A surface that mixes aromatic rings, acidic side chains and polar loops poses a problem of balance: a binder must cover the rings while giving the nearby charges and backbone groups suitable partners. The target here, a Nudix hydrolase domain-containing protein from Streptomyces, presented such a surface to a helical minibinder of 94 residues. Every structure and every verdict on binding came from prediction, not measurement.

Target sequence: MKKRVGSSPGVRTEGGGRGVVSRASPGAQSLNASGRPRSQGPRQVVAVILMWRGRIGLFKRSGSVQHDAGLWHCITGYLDADSDPVRQAIQEIWEETLLPARALEQLTAGPTLRLADPRGGPDWTVHTFLACTSQRRLTLNWEHKAYRWVRPGKLPQFDGQVAWLTDVLRAVDSLPSAKARDGVAS

Starting binder sequence: MSKLEELEEEFEEKFVEIISFMKEAGFSEEKVKKITELTEEAKKTDVNLKEAEKFMKQYNKIMPDDTPEGIKVWRLFKRLVNIKLEYRRERKKQ

The binder's third helix lay against the target loops bearing S64, N141 and W142. Its fourth helix ran past target Y78 and D80 toward W94, E95 and L98.

## Mutant 1: I71M

I71M, in the binder's fourth helix, increased predicted affinity over the starting design. Isoleucine had rested against target Y78, whereas methionine, in a shifted pose, also reached R43 and W124. Its longer, flexible chain probably fitted better among these side chains. The mutation was carried forward.

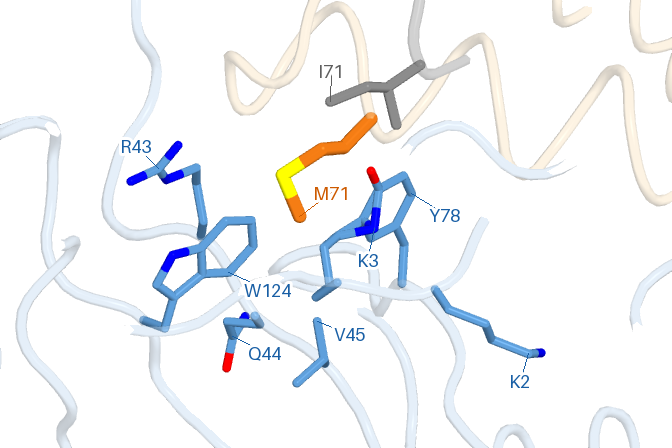
I71M is shown with the old side chain in gray, the new one in orange and target residues, including R43, Y78 and W124, in blue. Each close-up shows one of several predicted models, with close polar atoms joined by dashes; the description keeps to bonds found in a majority of the models.

## Mutant 2: F21N

F21N, in the first helix, was predicted to destabilize the complex and was not kept. Neither residue made steady contact with the target, yet the pose moved and binder W74 lost contact with target W142. Replacing a large nonpolar ring may have disturbed the binder's own packing.

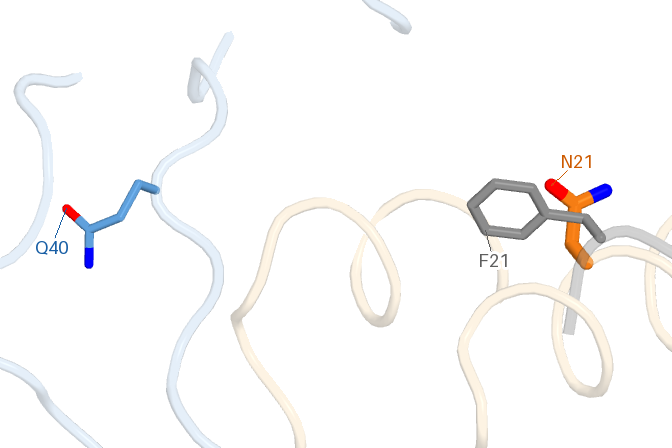
F21N is shown with target Q40.

## Mutant 3: R75D

With R75D, in the fourth helix, predicted binding was weaker. Arginine had lain against target Y78 and D80, forming a salt bridge with the latter. Aspartate still touched Y78, but gave up the bridge and put a negative charge near target E92, both plausible costs. The pose also shifted, and binder E86 lost its hydrogen bond to target W94. Arginine was retained.

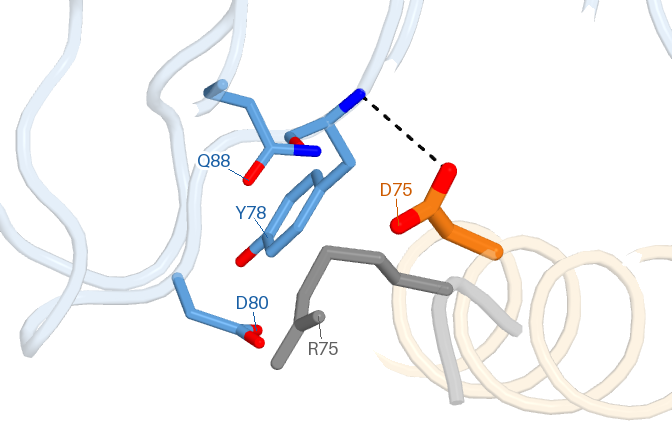
R75D is shown with target Y78, D80 and Q88.

## Mutant 4: M56Y

M56Y, in the third helix, sharply decreased predicted affinity and was discarded. Methionine had nestled against target W142. The mutant could not be placed reliably on the target, so its contacts were unknown, but a rigid ring may have been too bulky for this space.

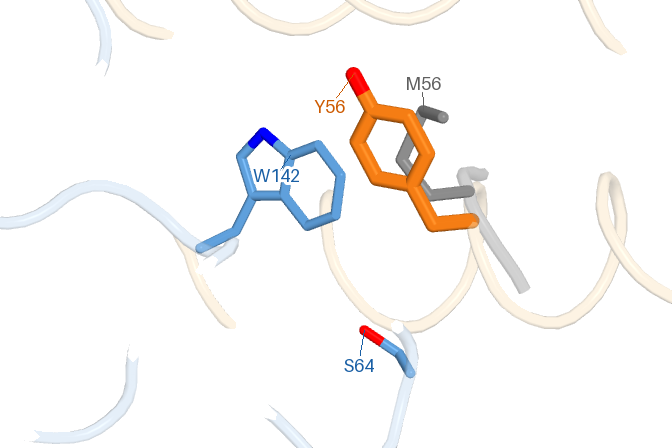
M56Y is shown with target S64 and W142.

## Mutant 5: K78H

K78H, in the fourth helix, was predicted to destabilize the complex greatly. Lysine had formed salt bridges with target E92, E96 and E143 while leaning on W142. No dependable binding geometry emerged for the mutant. Histidine, shorter and mostly uncharged at neutral pH, was presumably a poor partner for this acidic cluster, and lysine stayed.

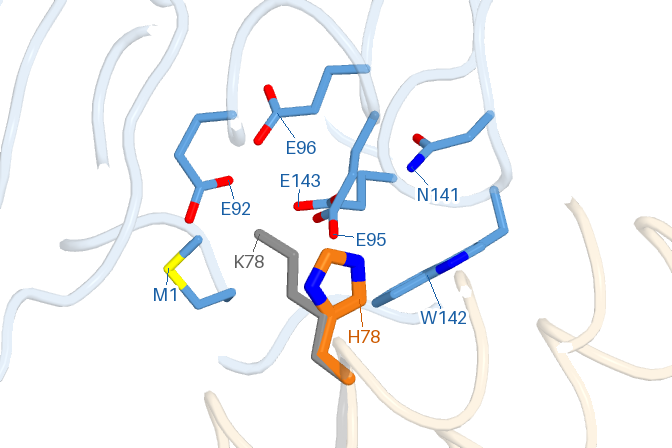
The K78H mutant is laid onto the earlier design's pose, with target residues including E92, E96, W142 and E143.

## Mutant 6: K57Q

K57Q, in the third helix, left predicted affinity essentially unchanged and was not adopted. Both side chains touched target S64, suggesting that this contact needed no charge. The pose shifted and binder R75 lost its packing against target Y78 and D80, at no evident net cost.

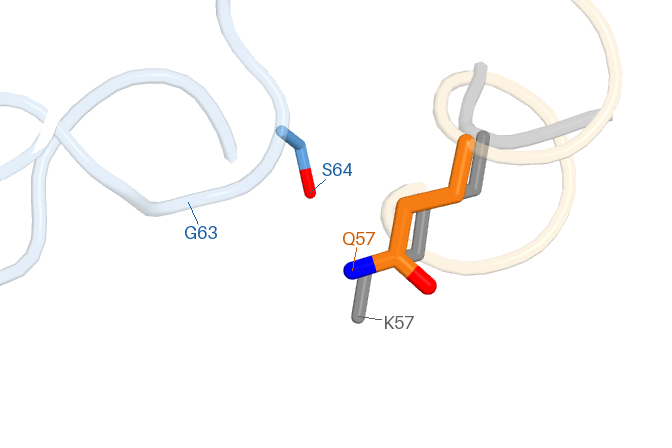
K57Q is shown with target G63 and S64.

## Mutant 7: L49N

With L49N, in the third helix, predicted binding was stronger. Leucine had simply rested against target N141. Asparagine kept that contact, added one with W142 and formed hydrogen bonds to the backbone of L140 and W142, so its amide probably suited this loop better than a hydrocarbon.

As the pose adjusted, binder E53 and P68 settled against target S64 and S39, respectively, and binder N82 gained a hydrogen bond to target N141. I71M/L49N became the best design so far.

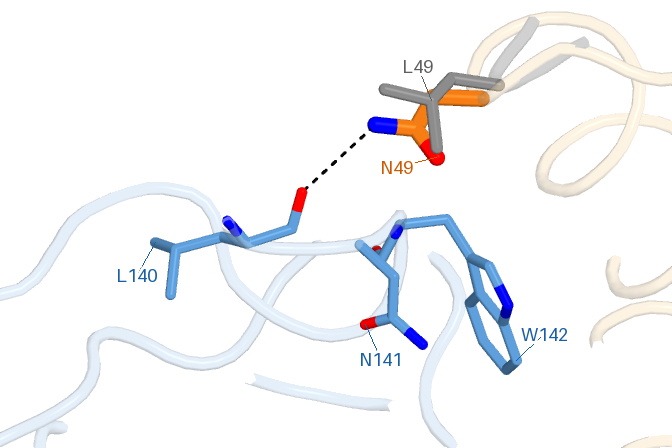
L49N is shown with target L140, N141 and W142.

## Mutant 8: W74T

W74T, in the fourth helix, was predicted to stabilize the complex. Tryptophan had spanned target Q66, Y78 and W142, while threonine touched only Y78. Binder N60 gained contact with target Q66, but binder K78 lost its packing against E143 and the salt bridges it then had with E92 and E95.

These changes did not readily explain the gain, although the smaller residue may have relieved crowding. I71M/L49N/W74T became the best design so far.

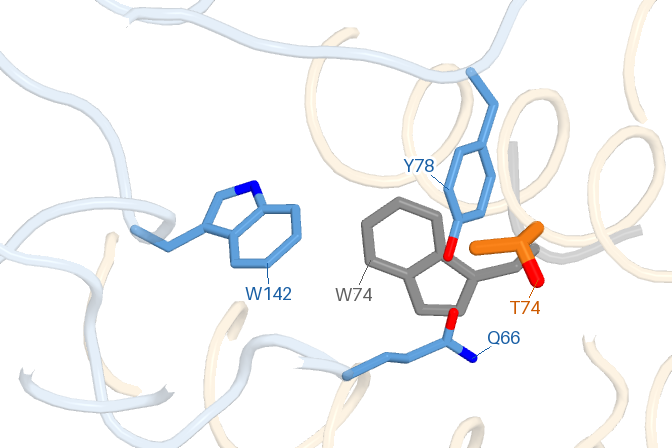
W74T is shown with target Q66, Y78 and W142.

## Mutant 9: M71A

M71A decreased predicted affinity, so methionine was kept. By this stage it reached target R43, Q44, Y78 and W124, whereas alanine met only Y78 and probably left the space underfilled. Binder E17 also came close to the like charge of target D80.

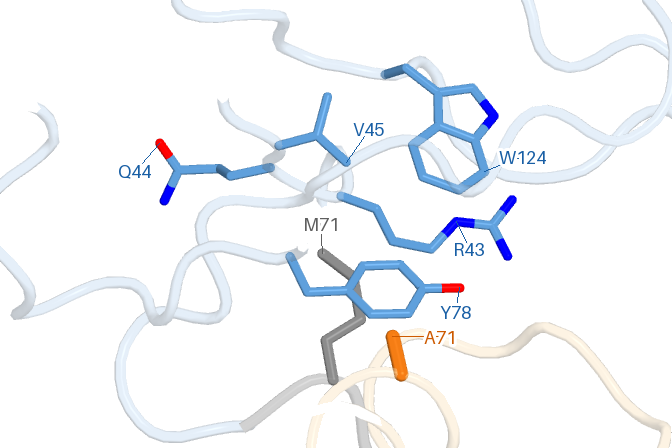
M71A is shown with target R43, Q44, V45, Y78 and W124.

## Mutant 10: K57I

K57I made no appreciable difference to predicted binding and was not carried forward. Despite a shift in pose, isoleucine touched target S64 as lysine and glutamine had, again suggesting a position tolerant of varied chemistry.

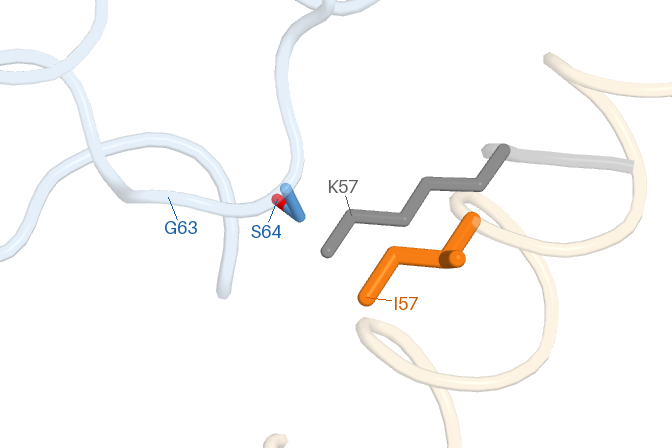
K57I is shown with target G63 and S64.

## Mutant 11: R75Q

R75Q weakened predicted binding and was set aside. In a shifted pose, glutamine stayed against target Y78 and formed a hydrogen bond to E92, but lost arginine's packing and salt bridge with D80. Binder E17 also approached that acid. Since neutral and acidic replacements both fared worse, losing the pairing with D80 was a likelier common cause than repulsion from E92.

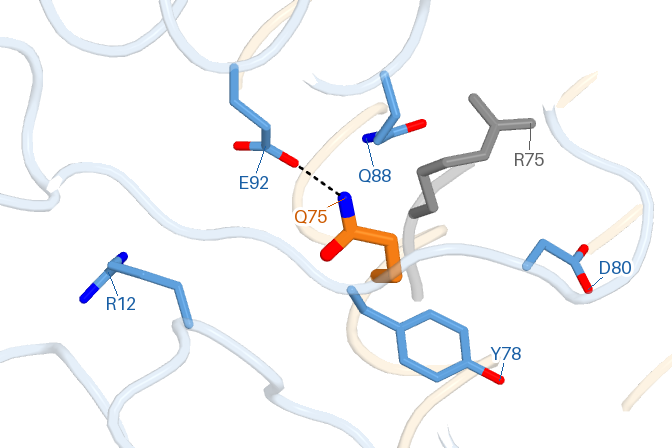
R75Q is shown with target residues including Y78, D80 and E92.

## Mutant 12: M63F

With M63F, in the loop before the fourth helix, predicted affinity stayed about level. The pose moved, but either side chain only grazed target Q66, so the ring apparently found little to cover. Methionine remained.

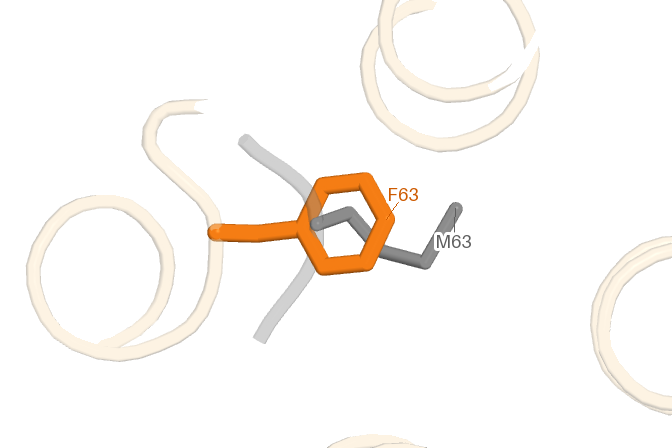
M63F is shown with no target residue near enough to be drawn.

## Mutant 13: S28Q

S28Q, in a binder loop, was predicted to leave the complex about as stable as before and was not kept. Neither serine nor glutamine had lasting contact with the target, consistent with a position outside the interface.

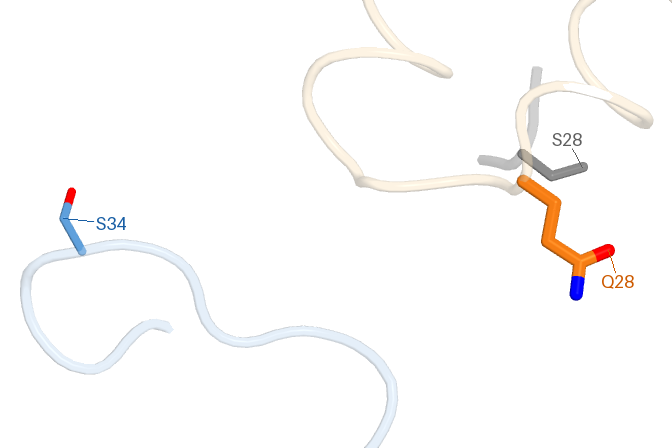
S28Q is shown with target S34.

## Mutant 14: E86A

E86A, in the fourth helix, made predicted binding far weaker. Glutamate had accepted a hydrogen bond from target W94, while alanine made no persistent contact. That bond may have anchored this end of the helix, though the contacts alone did not establish why the loss was so large. Glutamate was retained.

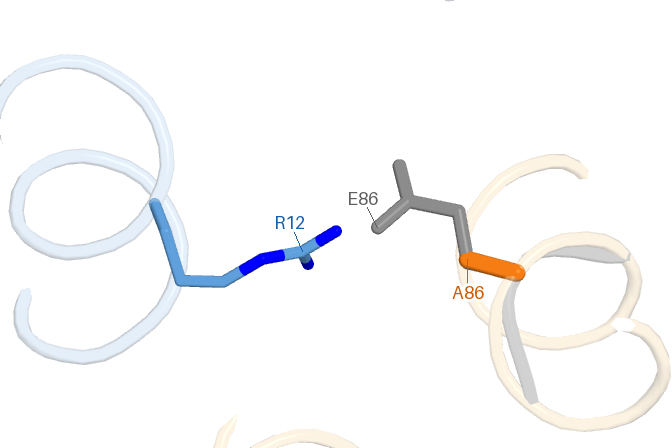
E86A is shown with target R12, the old binder laid onto the new pose.

## Mutant 15: M71I

M71I, which restored the starting residue, greatly decreased predicted affinity and was rejected. Isoleucine kept methionine's contacts with target R43, Y78 and W124 but missed Q44, and binder P68 lost contact with target R43. The penalty was large for so modest a change in contacts, perhaps because a branched side chain fitted the same neighbours less snugly.

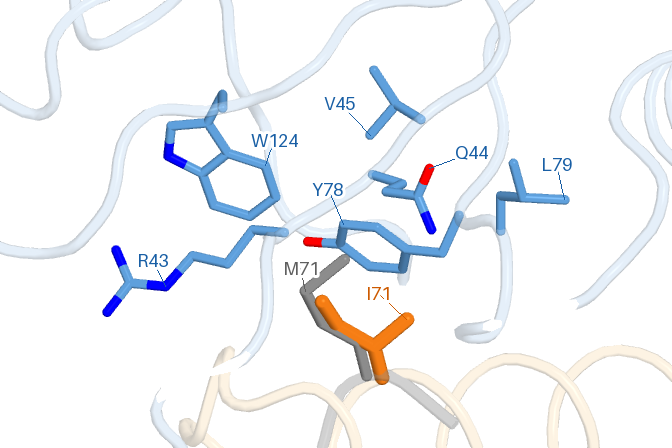
M71I is shown with target residues including R43, Q44, Y78 and W124.

## Mutant 16: A25I

A25I, in the first helix, left predicted affinity much the same and was not adopted. Alanine had brushed target R36, and isoleucine had no consistent partner. The pose shifted and a backbone hydrogen bond between binder D66 and target R43 disappeared, without a clear penalty.

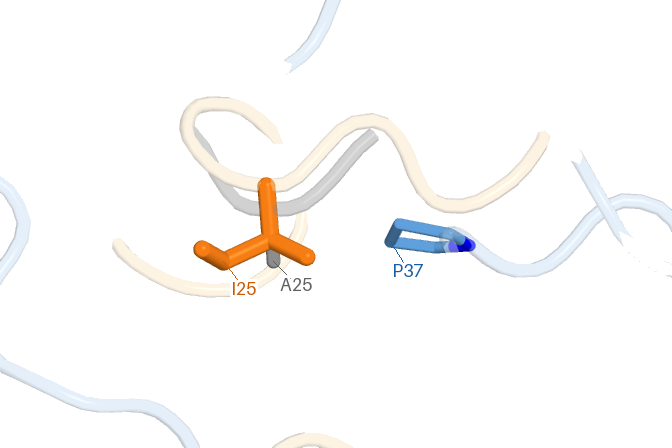
A25I is shown with target P37, the old binder laid onto the new pose.

## The resulting design

The best design overall was L49N/I71M/W74T. Its predicted binding was far stronger than that of the start, and its interface was modelled with confidence.

Final binder sequence: MSKLEELEEEFEEKFVEIISFMKEAGFSEEKVKKITELTEEAKKTDVNNKEAEKFMKQYNKIMPDDTPEGMKVTRLFKRLVNIKLEYRRERKKQ

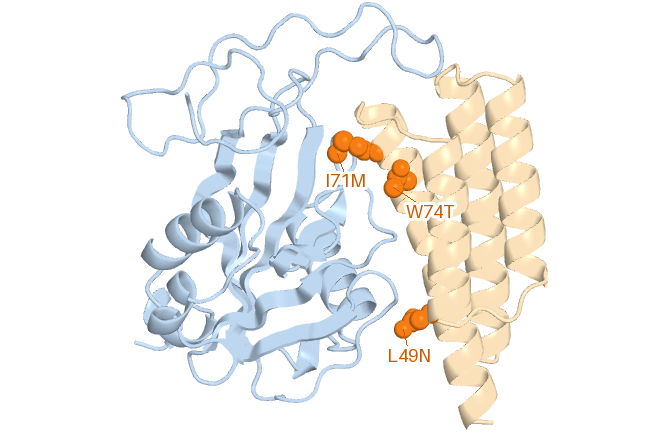
The final complex is shown with the target in pale blue, the binder in pale orange and the side chains of L49N/I71M/W74T as orange spheres.

## What the site favored

The predictions favored flexible nonpolar side chains against the target's rings, with binder M71 among R43, Q44, Y78 and W124, and binder M56 against W142. They favored long, positive side chains opposite its acids, with binder R75 at D80 and binder K78 at E143. Hydrogen-bonding groups were preferred at binder N49, facing the backbone of target L140 and W142, and at binder E86, facing target W94. Binder N60, R79 and N82 also made polar contacts, but were never varied.

Size alone was a poor guide, since threonine outperformed tryptophan at binder position 74, and the substitutions tried at 25, 28, 57 and 63 mattered little. The predictions argued against alanine or isoleucine at 71, tyrosine at 56, giving up the positive charge at 75 or 78, removing the hydrogen-bond acceptor at 86, and replacing binder F21 with asparagine, even though it made no steady contact with the target.